Designing an antibody against a carrier domain-containing protein

The target is a carrier domain-containing protein from Gammaproteobacteria.

Target sequence: MVNREIVMDYILSCLQDLVKNGVEIKPDSDLVNDLGLESIKVMDLLMMLEDRFDISIPINILLDVKTPAQLMETLLPWLENN

Starting antibody Fv, numbered sequentially along each chain: VH: QVQLVQSGAEVKKPGASVKVSCRASGYTFTDFRMHWVRQAPGQGLEWMGWSKPKNGATNYTQKFQGRVTLTTDTSINTAYMELSRLRPDDTAVYYCARELIPYDDSKSDAPWGQGTLVTVSS VL: QSVLTQPPSASGSPGQSVTISCTGTSNDTRRYIPFSWYQHHPGKAPKLMIYETSYRASGVPDRFSGSKSGNTASLTVSGLQAEDEADYYCNSRPPSRNQVFGGGTKLTVL

In silico complex, binder last:
Amino acid sequence: MVNREIVMDYILSCLQDLVKNGVEIKPDSDLVNDLGLESIKVMDLLMMLEDRFDISIPINILLDVKTPAQLMETLLPWLENN
Amino acid sequence: QVQLVQSGAEVKKPGASVKVSCRASGYTFTDFRMHWVRQAPGQGLEWMGWSKPKNGATNYTQKFQGRVTLTTDTSINTAYMELSRLRPDDTAVYYCARELIPYDDSKSDAPWGQGTLVTVSS
Amino acid sequence: QSVLTQPPSASGSPGQSVTISCTGTSNDTRRYIPFSWYQHHPGKAPKLMIYETSYRASGVPDRFSGSKSGNTASLTVSGLQAEDEADYYCNSRPPSRNQVFGGGTKLTVL
Repeated sequence: MVNREIVMDYILSCLQDLVKNGVEIKPDSDLVNDLGLESIKVMDLLMMLEDRFDISIPINILLDVKTPAQLMETLLPWLENN
Repeated sequence: QVQLVQSGAEVKKPGASVKVSCRASGYTFTDFRMHWVRQAPGQGLEWMGWSKPKNGATNYTQKFQGRVTLTTDTSINTAYMELSRLRPDDTAVYYCARELIPYDDSKSDAPWGQGTLVTVSS
Repeated sequence: QSVLTQPPSASGSPGQSVTISCTGTSNDTRRYIPFSWYQHHPGKAPKLMIYETSYRASGVPDRFSGSKSGNTASLTVSGLQAEDEADYYCNSRPPSRNQVFGGGTKLTVL
């Protein structure tokens, strides 16, 4: 069974590398409105996750993702089927 | 029970090649990369590379690029490490180690083979 | 060349605690670098003790713990026992899945 805590910890850690210093990052933070991520930074995040988890993620499944928690939930089926 | 069983010790002359086998059982062989690590006498562990049984992909450390070849045979669940142009300082115990998938509790084991001593001497 | 630095030796008396450090000197500037710790008794295969910096592998007693601060990982062994005498290696998994091992620490139980 996929360990949700490990997956969330990695997502938040990747965001620490992409977001300006001093911005608080929580599972319910809005990636754009709270964290200020531009589309190029979102693509960087995706590449980090694909590399870390050895998966290929179609960008279209991320269209409705606004928070780290939603991102984790969206990734879970791909990690379970990897 | 997950097991990795390696081939026996080898004695080689400088300039020769060696091919060490690692037979896997107790898990789905194609779901995991296989790593290879060596330990020369009096030295620490040194990562050499990995192979991916599902598609044949490999990744080698720069030190071994051009001398190491990692392959797999999925019909017999076996990984191979071949090292060419052997030198006396390639004398080491060579280990296979299955990939750890740390985000999956059922795949977070990290089994290692028992090791294969390769001795290179003139 | 190794990019993870460990002290070559550590020691403690039975029942005490010892901490072994592992400091990254790599080009990898990312904040999240997962660390693993392996116990190696001579003549046996290495054994995974800690993965993802702080998670104990199956069957590892809770007296083994891992932590990280910045690019330095720590393995702490409390309640030292004679069987804990071994070599300990840290290992790093950068995003490219290349593995990096530290130079190893020989733990002696006095």

All structures and binding effects here are computed rather than measured, so they may be mistaken.

The starting design is the first template, the design on which a variant is built and against which it is judged. The first variant has histidine in place of heavy Asp105 (CDR-H3), tyrosine in place of light Arg31 (CDR-L1) and alanine in place of light Ser96 (CDR-L3). Predicted binding is greatly reduced. In the template, Asp105 hydrogen-bonds to target Met1 and Asn3, the Arg31 backbone bonds to target Asp17, and Ser96 has no stable contact. The variant cannot be placed reliably on the target, so no single swap can be blamed.

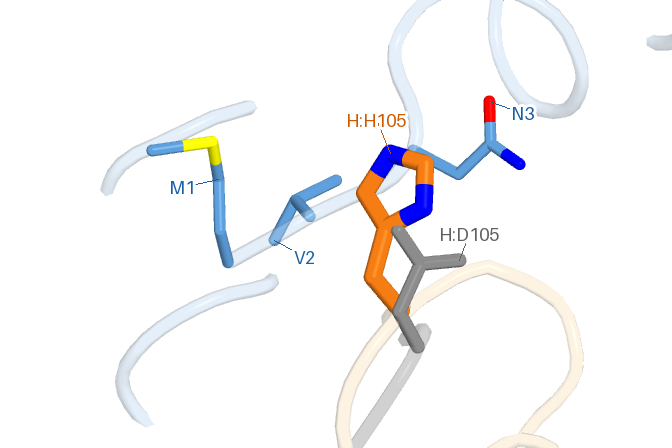
Histidine in place of heavy Asp105 near target Met1, Val2 and Asn3, with the old side chain gray, the new one orange and target residues blue. Only one of the repeated predictions is pictured each time, with dashes for its possible hydrogen bonds; the text counts only contacts that most of the models share.

Glutamate in place of light Tyr51, a framework residue, is expected to reduce affinity. The tyrosine grazes target Ile6, whereas glutamate makes no lasting contact, and light Arg30 stops resting against target Asp17. A charge probably suits the neighborhood of a nonpolar isoleucine less well than a ring does.

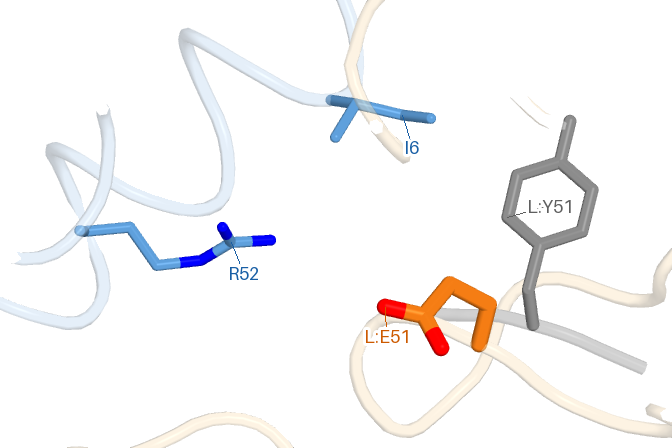
Glutamate in place of light Tyr51, with target Ile6 and Arg52.

With valine in place of heavy Pro102 and glycine in place of heavy Asp104, both in CDR-H3, the modelled interface deteriorates sharply. Pro102 originally brushes target Ile6 and Arg52, and Asp104 hydrogen-bonds to the target Met1 backbone. No dependable complex emerges afterward. Removing a proline while adding a glycine may leave the loop too flexible.

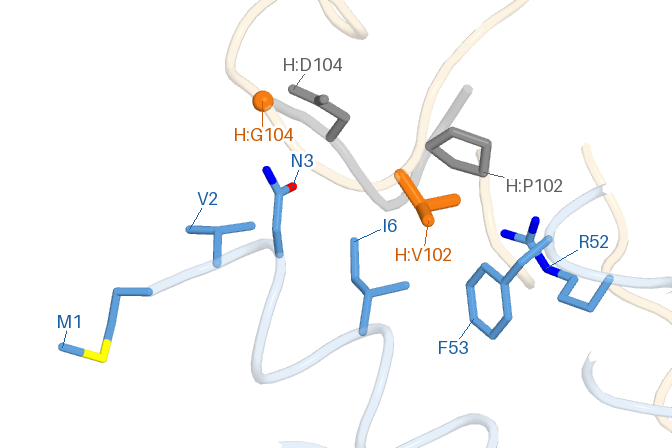
Valine in place of heavy Pro102 and glycine in place of heavy Asp104, with target Met1, Ile6 and Arg52.

Valine in place of heavy Tyr103, together with isoleucine in place of heavy Asp105, is predicted to weaken binding severely. In the template, Tyr103 lies against target Phe53 and Leu79 and hydrogen-bonds to target Asn3, Phe53 and Asn82. The variant's placement is uncertain, but neither new side chain can form hydrogen bonds, and valine lacks the ring's reach.

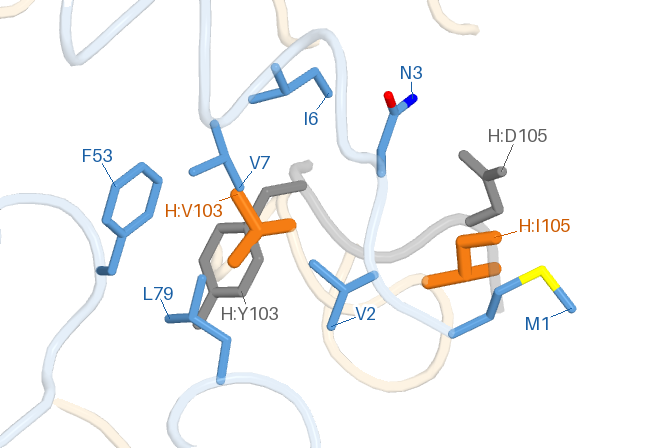
Valine in place of heavy Tyr103 and isoleucine in place of heavy Asp105, with target Met1, Asn3, Phe53 and Leu79.

Glutamine in place of light Arg93, in CDR-L3, is expected to enhance affinity. The arginine holds a positive charge near target Arg52, and neutral glutamine, which just touches that residue, probably relieves the repulsion. Heavy Lys107 also gains a hydrogen bond to the target Asn82 backbone. This variant becomes the template.

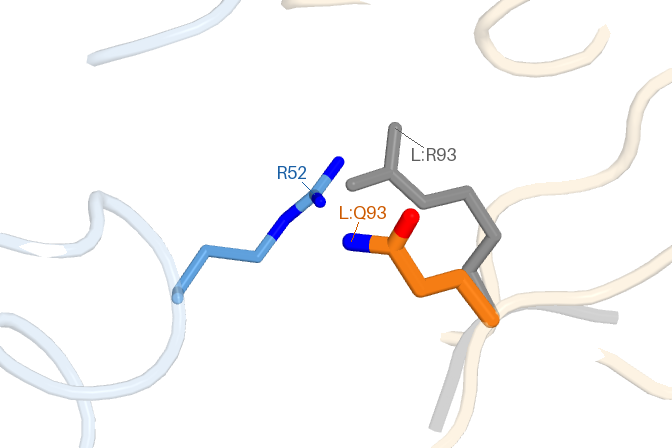
Glutamine in place of light Arg93, beside target Arg52.

Proline in place of heavy Asp105 underperforms in silico. Having neither a backbone NH nor a carboxylate, proline gives up the hydrogen bonds to target Met1 and Asn3, and heavy Asp104 loses its own bond to that methionine. New packing between heavy Tyr103 and target Val2 apparently does not compensate in this template.

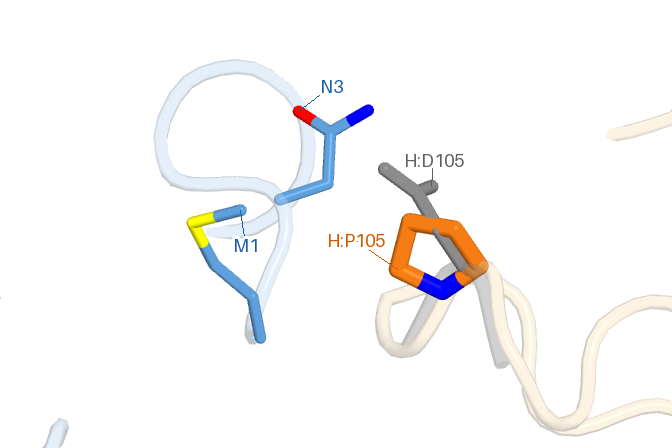
Proline in place of heavy Asp105, with target Met1 and Asn3.

The next variant puts arginine in place of light Pro95, lysine in place of light Arg97 and arginine in place of light Asn98, all in CDR-L3. Predicted binding is improved, and all three swaps enter the template. Position 95 still only skims target Asp51, and position 98 still has no stable partner. Lys97 keeps the hydrogen bond to the target Arg52 backbone but loses packing against target Arg52 and Asp54. These contacts do not explain the gain.

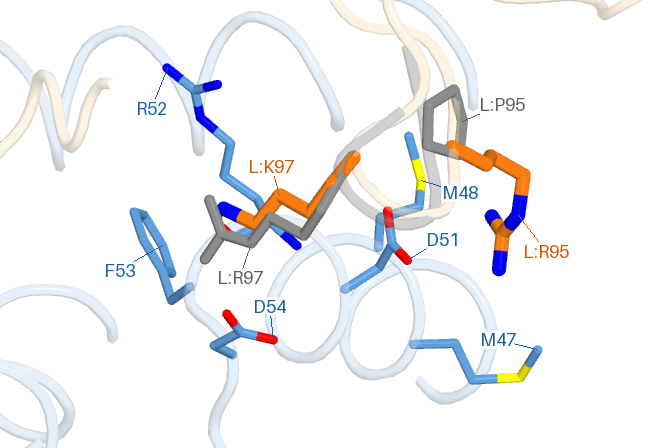
Lysine in place of light Arg97 and arginine in place of light Pro95, with target Asp51, Arg52 and Asp54.

Proline in place of heavy Arg33 (CDR-H1), leucine in place of light Glu52 (CDR-L2) and leucine in place of light Arg95 are together expected to reduce affinity greatly. Two salt bridges vanish, from Arg33 to target Asp54 and from Glu52 to target Arg52. Leu52 leans on target Tyr10 instead of Ile6, while position 95 stays marginal. Lost charge pairing is a plausible cause, though the swaps cannot be separated.

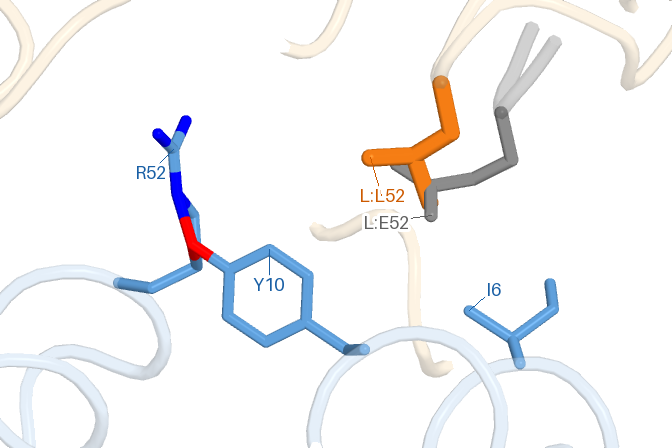
Leucine in place of light Glu52, with target Ile6, Tyr10 and Arg52.

With proline in place of light Arg31 and lysine in place of light Arg95, the modelled interface improves, giving a new template. Position 31 trades hydrogen bonds to target Asp17 and Asn21 for packing against that aspartate, and Lys95 still just reaches target Asp51. New hydrogen bonds join light Gln93 to target Arg52 and light Tyr55 to target Asp9, the latter replacing one to target Glu5. Proline may help by stiffening CDR-L1.

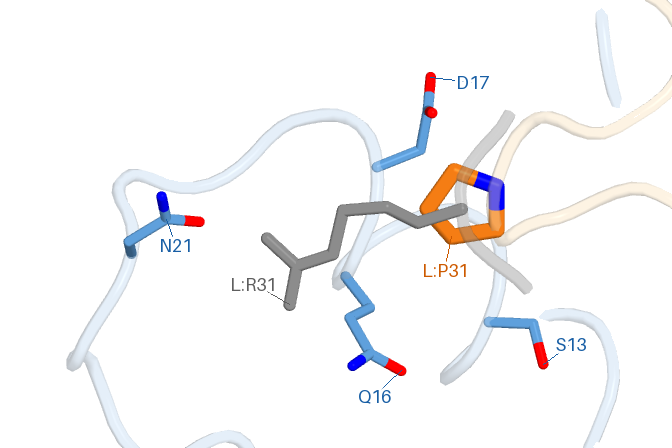
Proline in place of light Arg31, with target Ser13, Gln16, Asp17 and Asn21.

Proline in place of heavy Asp105, now with arginine in place of light Lys95, leaves predicted binding about unchanged, and the template stays. The hydrogen bonds to target Met1 and Asn3 disappear as before, and position 95 remains peripheral. The contacts do not show why the same loss is tolerated here.

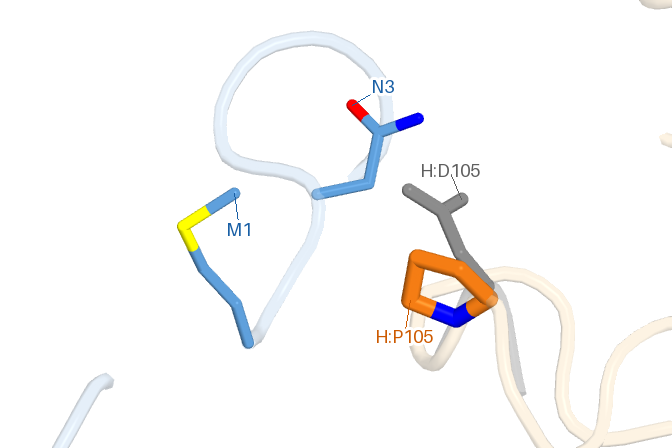
Proline in place of heavy Asp105, near target Met1 and Asn3.

A variant with asparagine in place of heavy Pro102, serine in place of heavy Asp104 and phenylalanine in place of light Tyr55 (CDR-L2) underperforms badly in silico. Position 102 keeps its faint contacts, but Ser104 loses the bond to target Met1. Phe55 rests on target Glu5 and Ile6, with no hydroxyl for target Asp9. The salt bridge from light Arg30 to target Asp17 also goes, so several polar losses may add up.

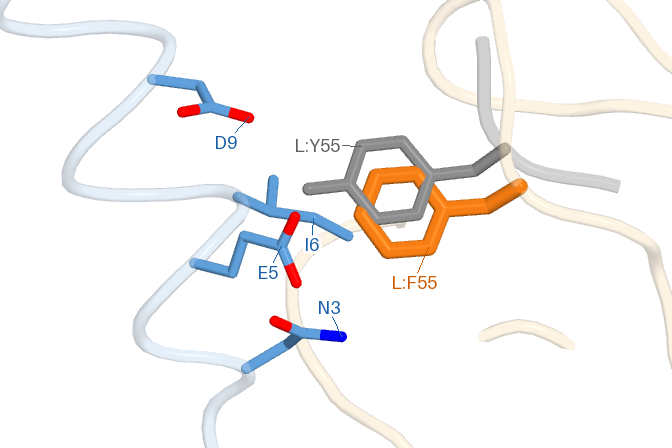
Phenylalanine in place of light Tyr55, with target Glu5, Ile6 and Asp9.

Glutamine in place of heavy Pro102 and asparagine in place of light Arg30 (CDR-L1) are predicted to weaken binding greatly. Asn30 hydrogen-bonds to target Tyr10 instead of pairing with Asp17, and heavy Lys52 loses its salt bridge to target Asp54. Contacts at position 102 remain faint. Every variant lacking Pro102 fares much worse, suggesting a role in loop shape, but each carries other swaps too.

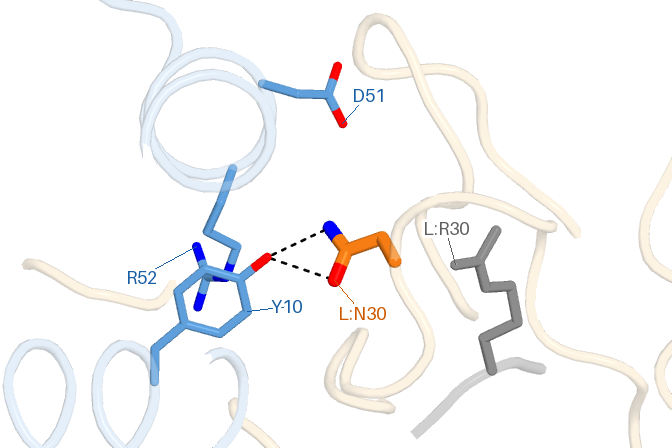
Asparagine in place of light Arg30, with the old binder overlaid on the new pose, near target Tyr10, Asp51 and Arg52.

With arginine in place of light Lys95 alone, predicted binding is essentially unchanged, so the template keeps lysine. Both side chains are long and positive, and both merely graze target Asp51. This points to light Pro31 as the source of the earlier paired gain.

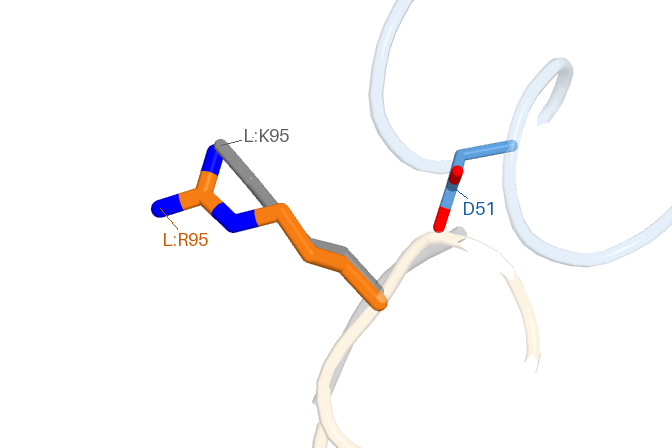
Arginine in place of light Lys95, beside target Asp51.

Histidine in place of both light Pro31 and light Tyr32 leaves expected affinity about the same, and neither swap is kept. Both histidines hydrogen-bond to target Asp17, and His32 retains the tyrosine's packing against target Tyr10, Ser13, Cys14 and Met48. However, light Arg30 loses its salt bridge and light Gln93 its hydrogen bond, so gains and losses may cancel.

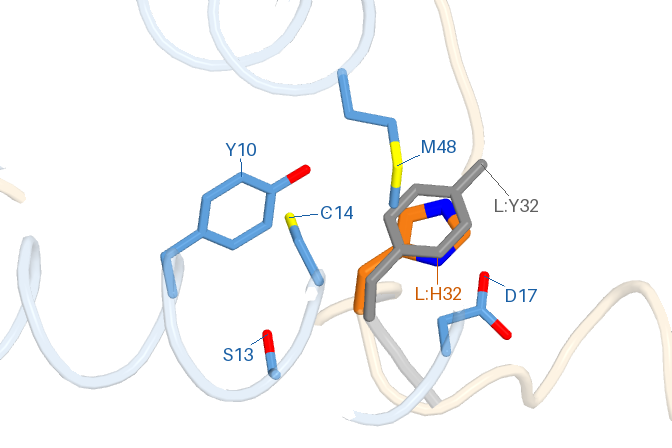
Histidine in place of light Tyr32, with target Tyr10, Cys14, Asp17 and Met48.

Ahead of that double-histidine variant in the order of testing, and on the same template, comes one with arginine in place of heavy Asp105, histidine in place of light Tyr32 and threonine in place of light Tyr55. Predicted binding is reduced. Arg105 keeps the backbone bond to target Met1 but only rests against Asn3. His32 retains much of its packing and bonds to target Asp17, while the short Thr55 loses target Ile6 and Asp9. The losses plausibly outweigh the new bond.

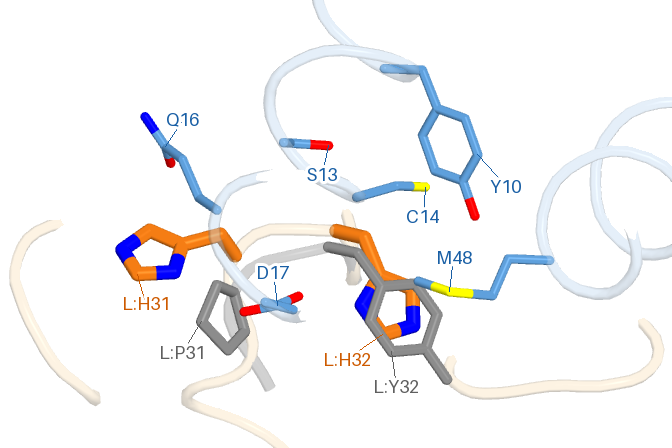
Histidine in place of both light Pro31 and light Tyr32, with target Tyr10, Ser13, Gln16 and Asp17.

Tyrosine in place of heavy Leu100 (CDR-H3), with arginine in place of light Lys95, outperforms the template in silico and replaces it. Since the arginine swap alone is neutral, tyrosine is the likely cause, although position 100 has no stable target contact before or after. The effect may be indirect: light Tyr51 now settles against target Ile6, and light Tyr32 exchanges packing for a backbone hydrogen bond with target Tyr10.

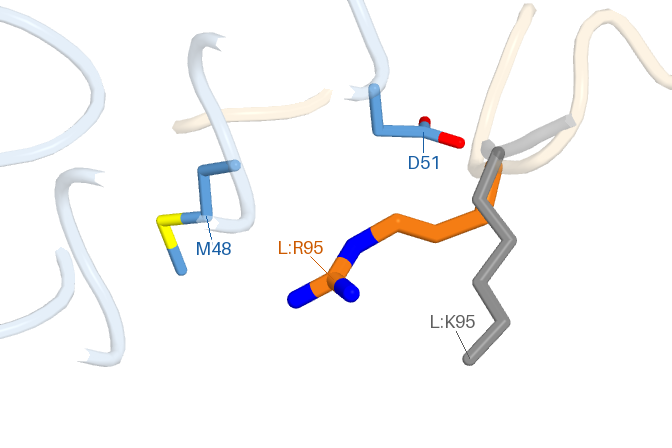
Arginine in place of light Lys95, with target Met48 and Asp51.

With tryptophan in place of light Tyr51 and asparagine in place of light Arg95, the modelled interface deteriorates sharply. Trp51 only brushes target Ile6, and Asn95 stays marginal at target Asp51. The antibody shifts, losing hydrogen bonds to target Asn3 and Tyr10. The bulkier ring, the lost charge or both may be responsible.

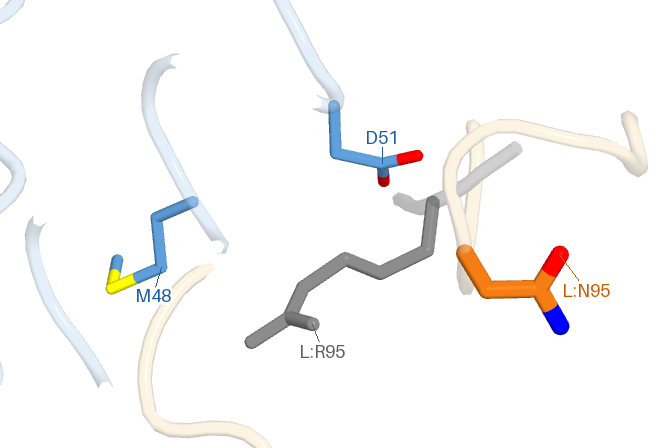
Asparagine in place of light Arg95, with target Met48 and Asp51.

The best design carries heavy Tyr100 and light Pro31, Gln93, Arg95, Lys97 and Arg98, and its predicted binding is far better than that of the starting design.

Final sequence: VH: QVQLVQSGAEVKKPGASVKVSCRASGYTFTDFRMHWVRQAPGQGLEWMGWSKPKNGATNYTQKFQGRVTLTTDTSINTAYMELSRLRPDDTAVYYCAREYIPYDDSKSDAPWGQGTLVTVSS VL: QSVLTQPPSASGSPGQSVTISCTGTSNDTRPYIPFSWYQHHPGKAPKLMIYETSYRASGVPDRFSGSKSGNTASLTVSGLQAEDEADYYCNSQPRSKRQVFGGGTKLTVL

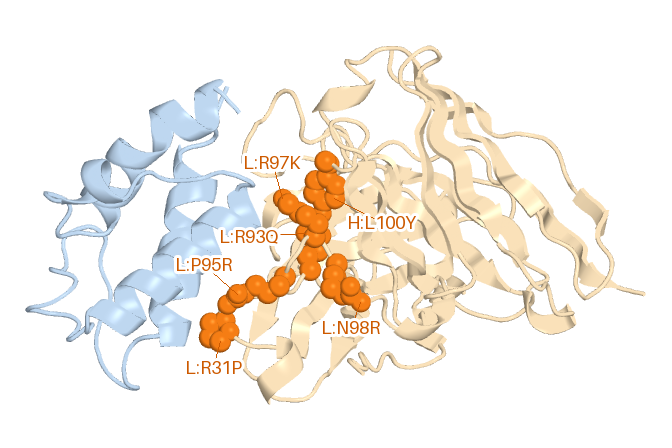
The whole final complex, with the target pale blue, the binder pale orange and side chains that differ from the start as orange spheres.

The predictions favor a binder that complements this target's charges: heavy Arg33 and Lys52 at target Asp54, light Arg30 at target Asp17, and light Glu52 with neutral, polar light Gln93 at target Arg52. Aromatic rings supply much of the packing, with heavy Tyr103 on target Phe53 and Leu79, light Tyr32 on target Cys14 and Met48, and light Tyr51 and Tyr55 on target Ile6. Heavy Asp104 and Asp105 hydrogen-bond to the target's N-terminus, though the need for Asp105 depends on context. Light Pro31 and heavy Tyr100 are also favored, perhaps for loop shape, while light position 95 accepts lysine or arginine.

The predictions disfavor arginine at light position 93 and glutamate at light position 51. Less certainly, because the evidence comes from combined swaps, they also argue against removing salt bridges without compensation, replacing heavy Pro102, heavy Tyr103 or light Tyr55, and enlarging light Tyr51.